The target is the ubiquitin fusion degradation protein UFD1 N-terminal subdomain 1 domain-containing protein from fabids, and the binder is a nanobody. Both are numbered sequentially along the chains shown here.

Target sequence: MLQYFDGYGYHGTSFEQTYRCYPASFIEKPQLESGDKIIMPPSALDRLASLHIDYPMLFELRNDAAERVSHCGVLEFIAEEGMIYMPYWMMENMLLQEGDITSQIQKLS

Starting nanobody, the first reference: EVQLVESGGGVVQPGGSLRLSCVASRISIRNRWMAWYRQTPGNQRDWLATIISPDITFYADSVKGRFTVSRDNAKNTVYLQMNSLRPEDTALYYCRDLRDNYWGQGTLVTVSS

Predicted complex (target, then binder):
Amino acid sequence: MLQYFDGYGYHGTSFEQTYRCYPASFIEKPQLESGDKIIMPPSALDRLASLHIDYPMLFELRNDAAERVSHCGVLEFIAEEGMIYMPYWMMENMLLQEGDITSQIQKLS
Amino acid sequence: EVQLVESGGGVVQPGGSLRLSCVASRISIRNRWMAWYRQTPGNQRDWLATIISPDITFYADSVKGRFTVSRDNAKNTVYLQMNSLRPEDTALYYCRDLRDNYWGQGTLVTVSS
């Protein structure tokens, strides 16, 4: 059973999920490296839709161990379940190594 | 009761094309994320495509460039245009409303010579 907290008060909701992180070189999508977007699994589409989150979507990525945060969009929903692919520069800024776990939160503007 | 009804499936040769339709009743698709899936016997349903708005679509790599999802809100219908069909595209194709998790009963596509 997936656990998430659906806040009350505003129409905003929180999406929080952990993923193993891999650099763009692990997937045949070279355009991923030149931007600020990530590739997520199809199950993320399901959860975002069920939370009624509108496009465009902005995400907050966290590496809690390193106290690092970054923000990103989404390029595609083709990653294997439990995994995301990120630009290498974003992994470096986040102090993430391949296979590390991060949290994602939908940032509602 | 809410219904999604797929149609347009059939038998087609490799390289051929088909257009699937999904007609919704008792809900409006206008502001809903709609998706297509397919399933072969003994396997889980595979996601193929999602349409959020006319300009915002996402595709699985296996169908990107060959399949196009679209919608006609006036007809309350979602479409899947399938081109360059391959034998591995043989499956039961389902339409899904991602907002409230409604599914159709599916339409069969068979790609064979």

The structures and the effects on binding described below all come from computation; they are reasonable estimates, and none has been measured.

## Tryptophan 33 to isoleucine with isoleucine 52 to valine

The paired tryptophan 33 to isoleucine and isoleucine 52 to valine substitutions are predicted to reduce affinity for the target by a large margin, so the reference stays as it is. In the reference, the binder's Trp33, in CDR1, lies against the target's Leu45, Leu48, Ala49 and Met57, while Ile52, in CDR2, contacts the target's Tyr55. The mutant has no reliable predicted placement, so its new contacts cannot be read. Both replacements are smaller, which probably leaves the target's nonpolar surface less well covered. The pair does not show which mutation matters more.

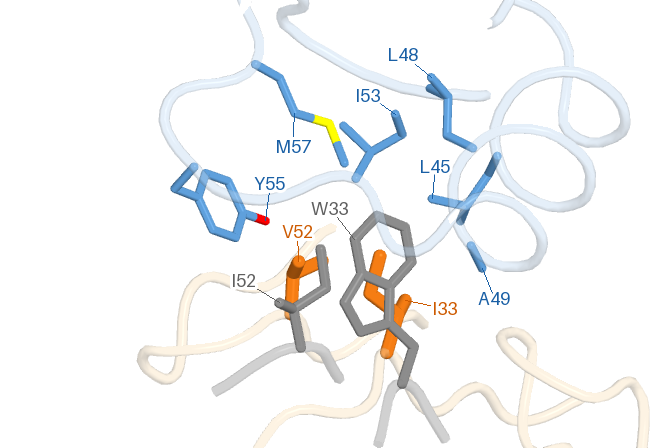
Close-up of tryptophan 33 to isoleucine and isoleucine 52 to valine near the target's Leu45, Leu48, Ala49, Ile53, Tyr55 and Met57, with old side chains gray, new ones orange and target residues blue. These views use one predicted model apiece and draw its polar contacts as dashes; the text counts only contacts that most of the models share.

## Tryptophan 33 to phenylalanine

Our model estimates that tryptophan 33 to phenylalanine, on its own, diminishes binding, and the reference is kept. This time the pose is readable. Phe33 still rests on the target's Leu45, Ala49 and Met57, but the contact that Trp33 makes with Leu48 is gone. Phenylalanine keeps the aromatic, nonpolar character of tryptophan in a smaller ring, so the likeliest reason for the loss is reduced coverage of this greasy patch.

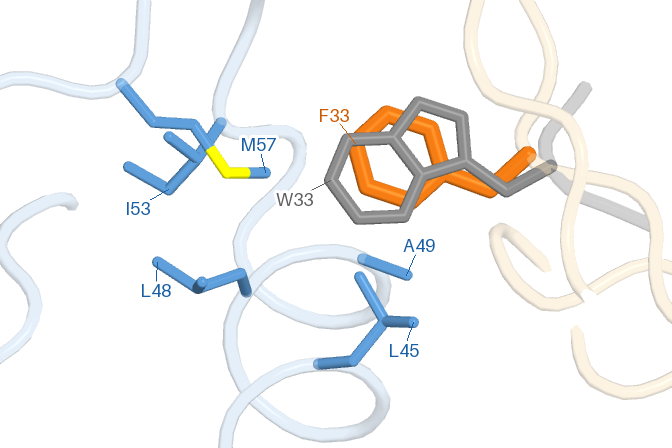
Close-up of tryptophan 33 to phenylalanine beside the target's Leu45, Leu48, Ala49, Ile53 and Met57.

## Phenylalanine 58 to proline

After phenylalanine 58 to proline, the binder is expected to hold on to the target far more loosely than the reference does, and the mutation is not carried forward. Phe58 sits in CDR2, where its ring meets two aromatic residues of the target, Tyr55 and Phe77. With proline there, the model cannot settle on a dependable arrangement at the interface. Proline is small and has no aromatic ring, so it presumably cannot replace what Phe58 offers to Tyr55 and Phe77.

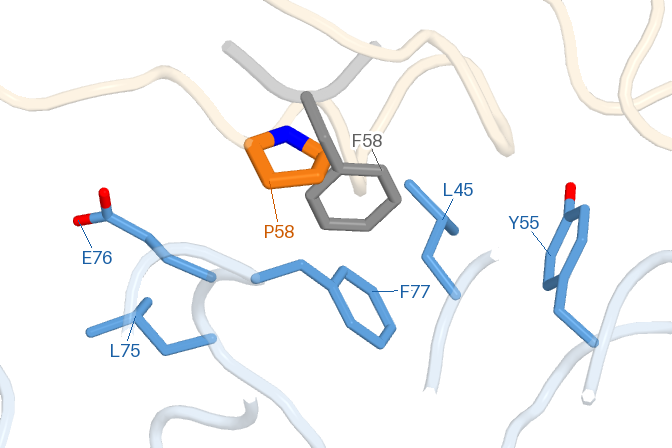
Close-up of phenylalanine 58 to proline with the target's Leu45, Tyr55, Leu75, Glu76 and Phe77.

## Phenylalanine 58 to arginine

Scored by the model, the phenylalanine 58 to arginine mutant comes out as strongly detrimental to predicted binding, and the reference does not change. The starting contacts are the same as before: the binder's Phe58 against the target's Tyr55 and Phe77. Arginine is long enough to reach across the same space, but the predicted pose is again too uncertain to interpret. A plausible reason is that a charged side chain suits this aromatic pocket poorly, even with the target's Glu76 nearby.

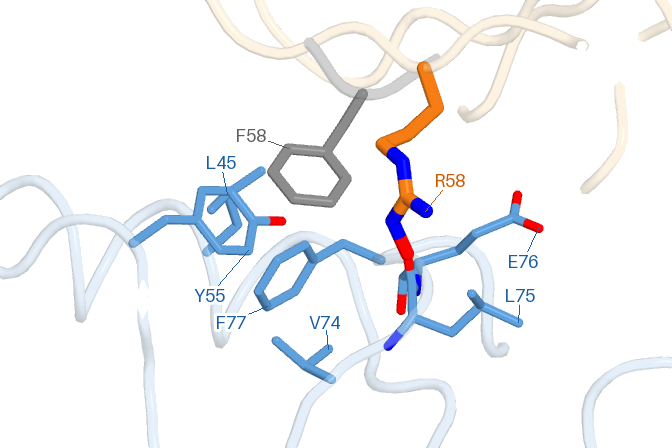
Close-up of phenylalanine 58 to arginine with the target's Leu45, Tyr55, Val74, Leu75, Glu76 and Phe77.

## Isoleucine 52 to phenylalanine, isoleucine 56 to aspartate and phenylalanine 58 to valine

The triple substitution of isoleucine 52 to phenylalanine, isoleucine 56 to aspartate and phenylalanine 58 to valine is predicted to reduce affinity for the target severely; the reference remains. All three residues are in CDR2, and all three touch the target's Tyr55 in the reference, with Phe58 also reaching Phe77. The mutant gives no trustworthy view of what replaces these contacts. Aspartate puts a charge where a nonpolar side chain was, which may well hurt, but the three effects cannot be separated.

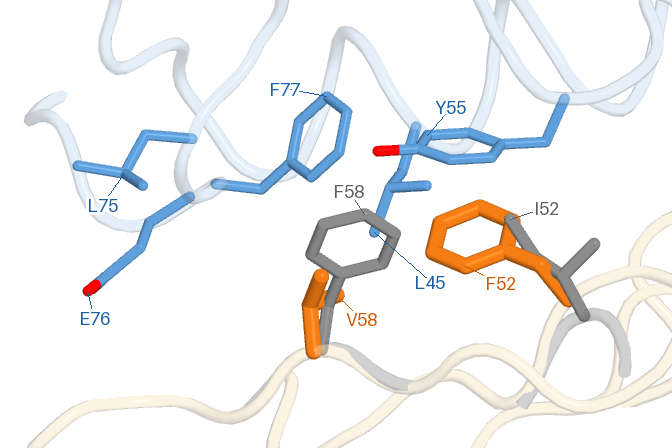
Close-up of phenylalanine 58 to valine and isoleucine 52 to phenylalanine, laid onto the earlier design's pose, with the target's Leu45, Tyr55, Leu75, Glu76 and Phe77.

## Tryptophan 33 to phenylalanine with leucine 98 to methionine

Our model estimates that tryptophan 33 to phenylalanine combined with leucine 98 to methionine boosts binding, and this mutant becomes the new reference. Phe33 now touches the target's Leu45 and Ala49. In CDR3, Leu98 contacts only Ala49, whereas Met98 reaches Leu45, Asp46 and Ala49. The hydrogen bond from the binder's framework Tyr37 to Asp46 disappears, yet the prediction still improves. Since phenylalanine 33 alone is predicted to weaken binding, the gain appears to depend on Met98, whose longer nonpolar side chain probably covers more of the helix surface.

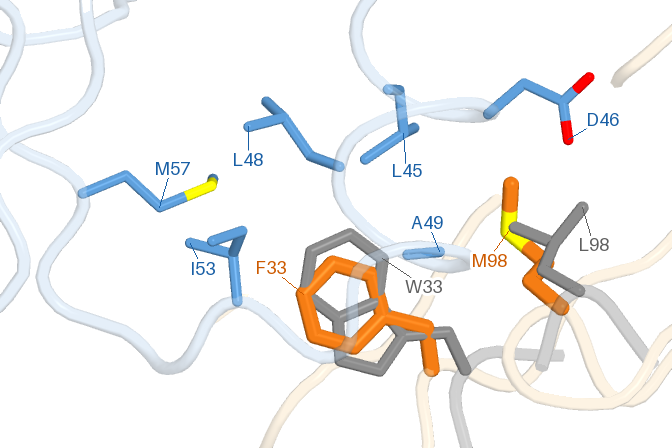
Close-up of tryptophan 33 to phenylalanine and leucine 98 to methionine with the target's Leu45, Asp46, Leu48, Ala49, Ile53 and Met57.

## Phenylalanine 33 to tyrosine with phenylalanine 58 to methionine

After phenylalanine 33 to tyrosine and phenylalanine 58 to methionine, the binder is predicted to hold on to the target much more loosely than the reference does, so neither mutation is kept. In the current reference, Phe33 lies on the target's Leu45 and Ala49, and Phe58 on Phe77. The mutant's interface cannot be modelled with any assurance. Tyrosine adds a polar hydroxyl on a nonpolar surface and methionine removes an aromatic ring; either change could contribute, and the pair does not tell them apart.

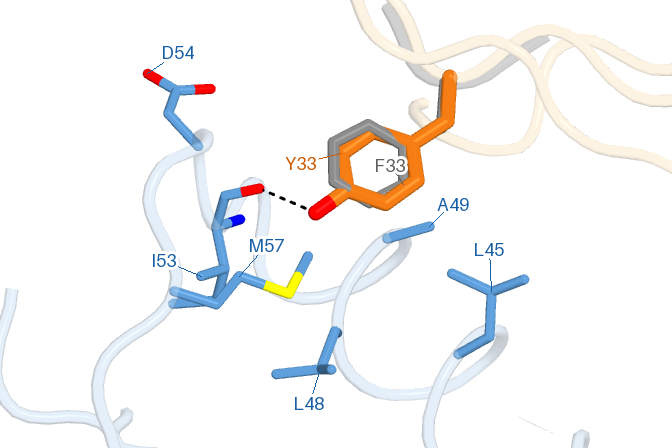
Close-up of phenylalanine 33 to tyrosine with the target's Leu45, Leu48, Ala49, Ile53, Asp54 and Met57.

## Phenylalanine 33 to isoleucine, tyrosine 59 to aspartate and methionine 98 to tyrosine

Scored as a set, phenylalanine 33 to isoleucine, tyrosine 59 to aspartate and methionine 98 to tyrosine are heavily detrimental to predicted binding, and the reference stands. Phe33 and Met98 both cover the target's Leu45 and Ala49, with Met98 also meeting Asp46. Tyr59, at the end of CDR2, only grazes Ile78. The new arrangement is too poorly defined to describe. The likeliest trouble is at positions 33 and 98, where the side chains that cover the helix both change, but this is an inference from a combined mutant.

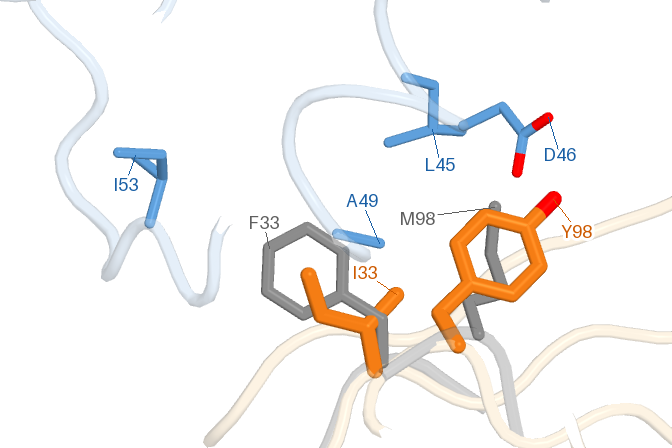
Close-up of methionine 98 to tyrosine and phenylalanine 33 to isoleucine, laid onto the earlier design's pose, with the target's Leu45, Asp46, Ala49 and Ile53.

## Phenylalanine 58 to alanine

The phenylalanine 58 to alanine substitution is predicted to reduce affinity for the target by a large margin, and it is discarded. Here a single mutation strips the side chain back to a methyl group. The binder's Phe58 contacts the target's Phe77 in the reference; with alanine, no dependable binding pose emerges. Alanine is nonpolar too, so polarity is not the issue. The loss of size and of the aromatic ring is the probable cause.

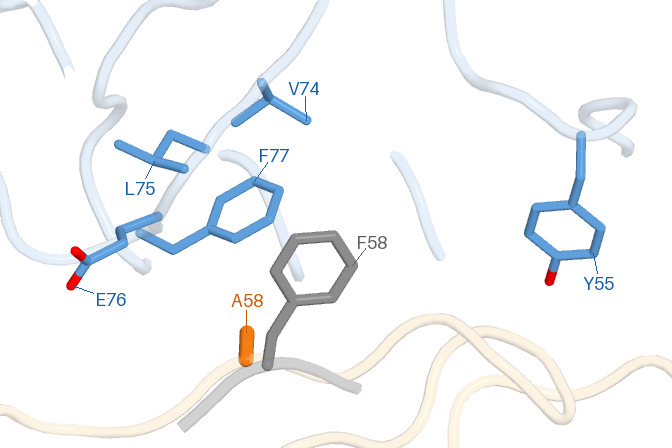
Close-up of phenylalanine 58 to alanine with the target's Tyr55, Val74, Leu75, Glu76 and Phe77.

## Aspartate 100 to glutamate

Our model estimates that aspartate 100 to glutamate boosts binding, and the mutant becomes the new reference. Position 100 is in CDR3, beside the target's His52. Asp100 makes only marginal contact with that histidine, while Glu100 forms a hydrogen bond with it. The two side chains carry the same negative charge, and glutamate is simply longer, so the extra reach is the natural explanation.

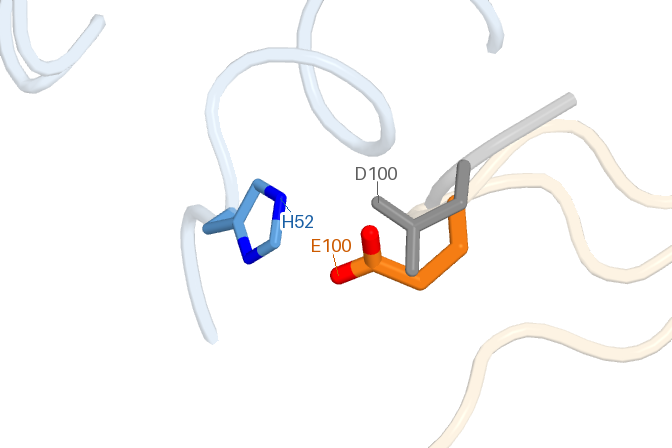
Close-up of aspartate 100 to glutamate beside the target's His52.

## Serine 28 to asparagine, isoleucine 56 to valine and arginine 99 to methionine

After serine 28 to asparagine, isoleucine 56 to valine and arginine 99 to methionine, the binder is predicted to hold on to the target more tightly than the reference does, and all three mutations are carried forward. Position 28, in CDR1, has no lasting contact with the target before or after. Val56 keeps the contact of Ile56 with Tyr55. The visible change is in CDR3: Arg99 gives up a salt bridge with the target's Asp54, and Met99 instead lies against Ala49 and His52, with its backbone hydrogen-bonded to His52. Nonpolar contact may more than repay the lost charge pair, though the three mutations are never tested separately.

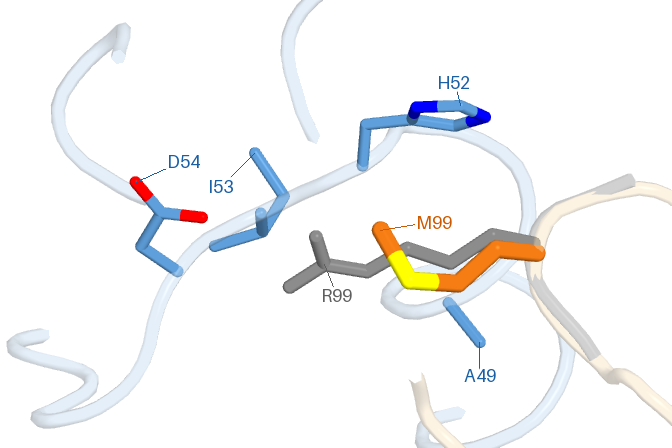
Close-up of arginine 99 to methionine with the target's Ala49, His52, Ile53 and Asp54.

## Tyrosine 59 to lysine

Scored by the model, tyrosine 59 to lysine is inconsequential for predicted binding, and the reference keeps its tyrosine. Both Tyr59 and Lys59 do no more than brush the target's Ile78. Elsewhere, the binder's Phe33 picks up a contact with Ile53, without any clear benefit. A residue this peripheral probably has little to gain or lose from a change in charge.

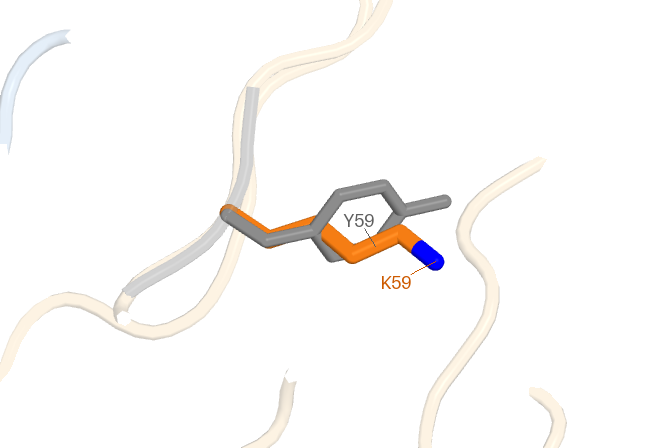
Close-up of tyrosine 59 to lysine, where no target residue is close enough to be drawn.

## Methionine 98 to phenylalanine

The methionine 98 to phenylalanine substitution is predicted to reduce affinity for the target drastically, so Met98 stays in the reference. Met98 touches the target's Leu45, Asp46 and Ala49. Phenylalanine is also nonpolar, yet the model finds no convincing placement for the mutant. One possible reason is shape: a rigid, bulky ring may not fit where a slim, flexible methionine does.

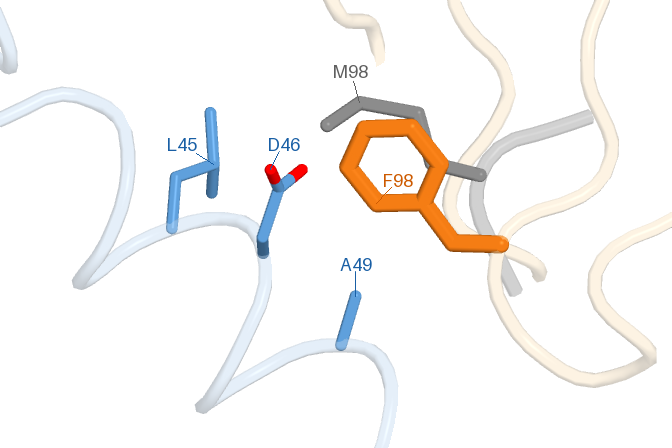
Close-up of methionine 98 to phenylalanine with the target's Leu45, Asp46 and Ala49.

## Tyrosine 59 to asparagine

Our model estimates that tyrosine 59 to asparagine does not change binding appreciably, and the reference is retained. Asn59, like Tyr59, has only a fleeting contact with the target's Ile78. Asparagine is smaller and lacks the ring, but at the rim of the interface that seems to matter little.

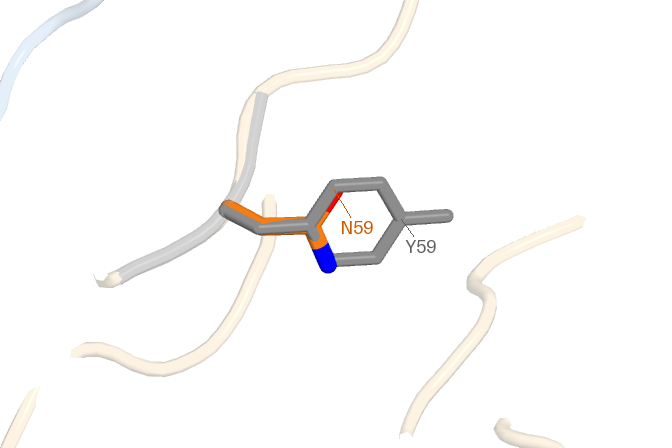
Close-up of tyrosine 59 to asparagine, where no target residue is close enough to be drawn.

## Phenylalanine 33 to leucine, valine 56 to isoleucine and tyrosine 59 to glutamate

After phenylalanine 33 to leucine, valine 56 to isoleucine and tyrosine 59 to glutamate, the binder is expected to hold on to the target far more loosely than the reference does, and the reference is unchanged. Phe33 contacts the target's Leu45, Ala49 and Met57; Leu33 retains only Ala49. Met99 also loses its contact with Ala49. Ile56 still meets Tyr55, and Glu59 lies at the margin near Glu76 and Ile78. The smaller, non-aromatic Leu33 is a likely contributor, but the mutant does not isolate it.

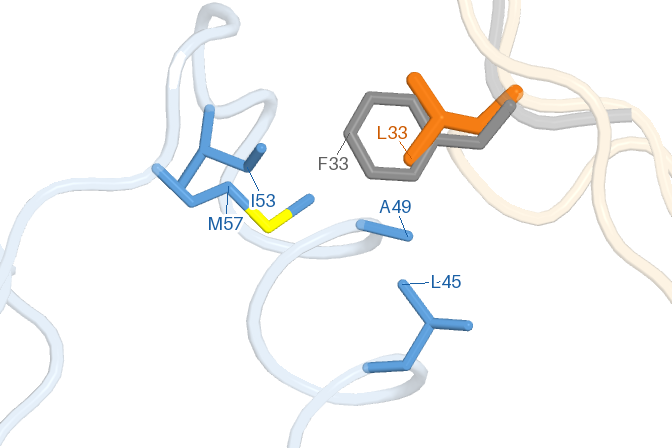
Close-up of phenylalanine 33 to leucine with the target's Leu45, Ala49, Ile53 and Met57.

## Phenylalanine 33 to isoleucine with arginine 96 to tyrosine

Scored together, phenylalanine 33 to isoleucine and arginine 96 to tyrosine are detrimental to predicted binding, and neither is adopted. Ile33 keeps Ala49 but loses the target's Leu45 and Met57. In CDR3, Arg96 forms a salt bridge with the target's Asp46, while Tyr96 is only loosely in touch with it. Met99 again loses Ala49. Tyrosine carries no positive charge to pair with Asp46, which probably adds to the cost, though the two mutations' shares are unknown.

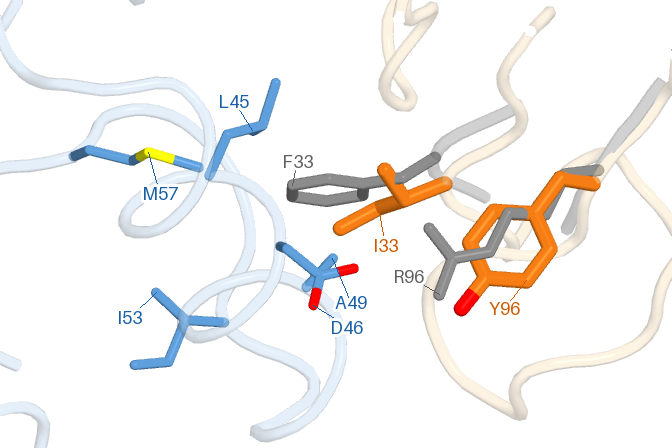
Close-up of phenylalanine 33 to isoleucine and arginine 96 to tyrosine with the target's Leu45, Asp46, Ala49, Ile53 and Met57.

## Phenylalanine 58 to asparagine

The phenylalanine 58 to asparagine substitution is predicted to reduce affinity for the target greatly, and Phe58 is retained. In the reference, Phe58 touches the target's Tyr55, Glu76 and Phe77; Asn58 holds on only to Phe77. Phe33 gains a contact with Asp54, which does not rescue the mutant. A small polar side chain is probably a poor substitute for an aromatic ring here.

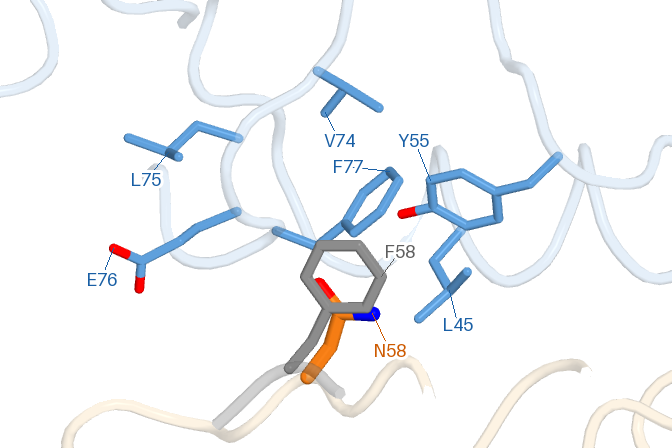
Close-up of phenylalanine 58 to asparagine with the target's Leu45, Tyr55, Val74, Leu75, Glu76 and Phe77.

## The final design

The best design is the mutant reached with serine 28 to asparagine, isoleucine 56 to valine and arginine 99 to methionine, which also carries phenylalanine 33, methionine 98 and glutamate 100. It is predicted to bind far better than the starting nanobody.

Final sequence: EVQLVESGGGVVQPGGSLRLSCVASRINIRNRFMAWYRQTPGNQRDWLATIISPDVTFYADSVKGRFTVSRDNAKNTVYLQMNSLRPEDTALYYCRDMMENYWGQGTLVTVSS

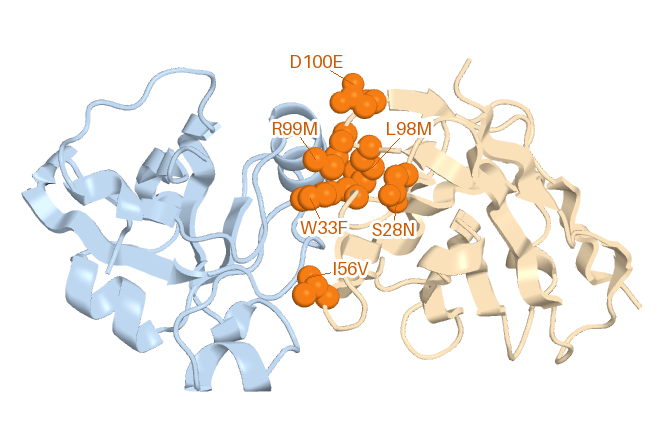
The whole final complex, with the target pale blue, the binder pale orange and the side chains that differ from the start shown as orange spheres.

## What this target wants from a binder

The predictions favor a nonpolar core with a few well-placed polar partners. Position 58 is the clearest case: it wants phenylalanine against the target's Tyr55 and Phe77. Proline, arginine, alanine and asparagine each cost a great deal there on their own, and the mutants with valine or methionine also fail, though alongside other mutations.

Position 33 favors a large aromatic side chain over Leu45, Ala49 and Met57. Tryptophan beats phenylalanine in the starting design, but phenylalanine works well once methionine is at 98; tryptophan with methionine 98 is untested. Isoleucine, leucine and tyrosine appear only in losing combinations, so the case against them is weaker.

In CDR3, position 98 favors methionine and tolerates leucine, while phenylalanine is strongly disfavored. Glutamate at 100 suits His52 better than aspartate. Methionine at 99 and valine at 56 belong to a winning set, but their separate worth is unproven. Arginine 96 is best kept for its salt bridge with Asp46, with the caution that its loss is seen only alongside a change at 33.

Asp61 and Lys64 of the binder pair with the target's Lys29 and Glu76, and Trp47 covers Pro42 and Leu45; none of them is varied, so keeping them is prudence rather than a tested lesson. Position 59 is open to lysine or asparagine, which makes it a candidate for adjusting other properties. Above all, avoid shrinking or adding polarity to the side chain at 58, and avoid a bulky ring at 98.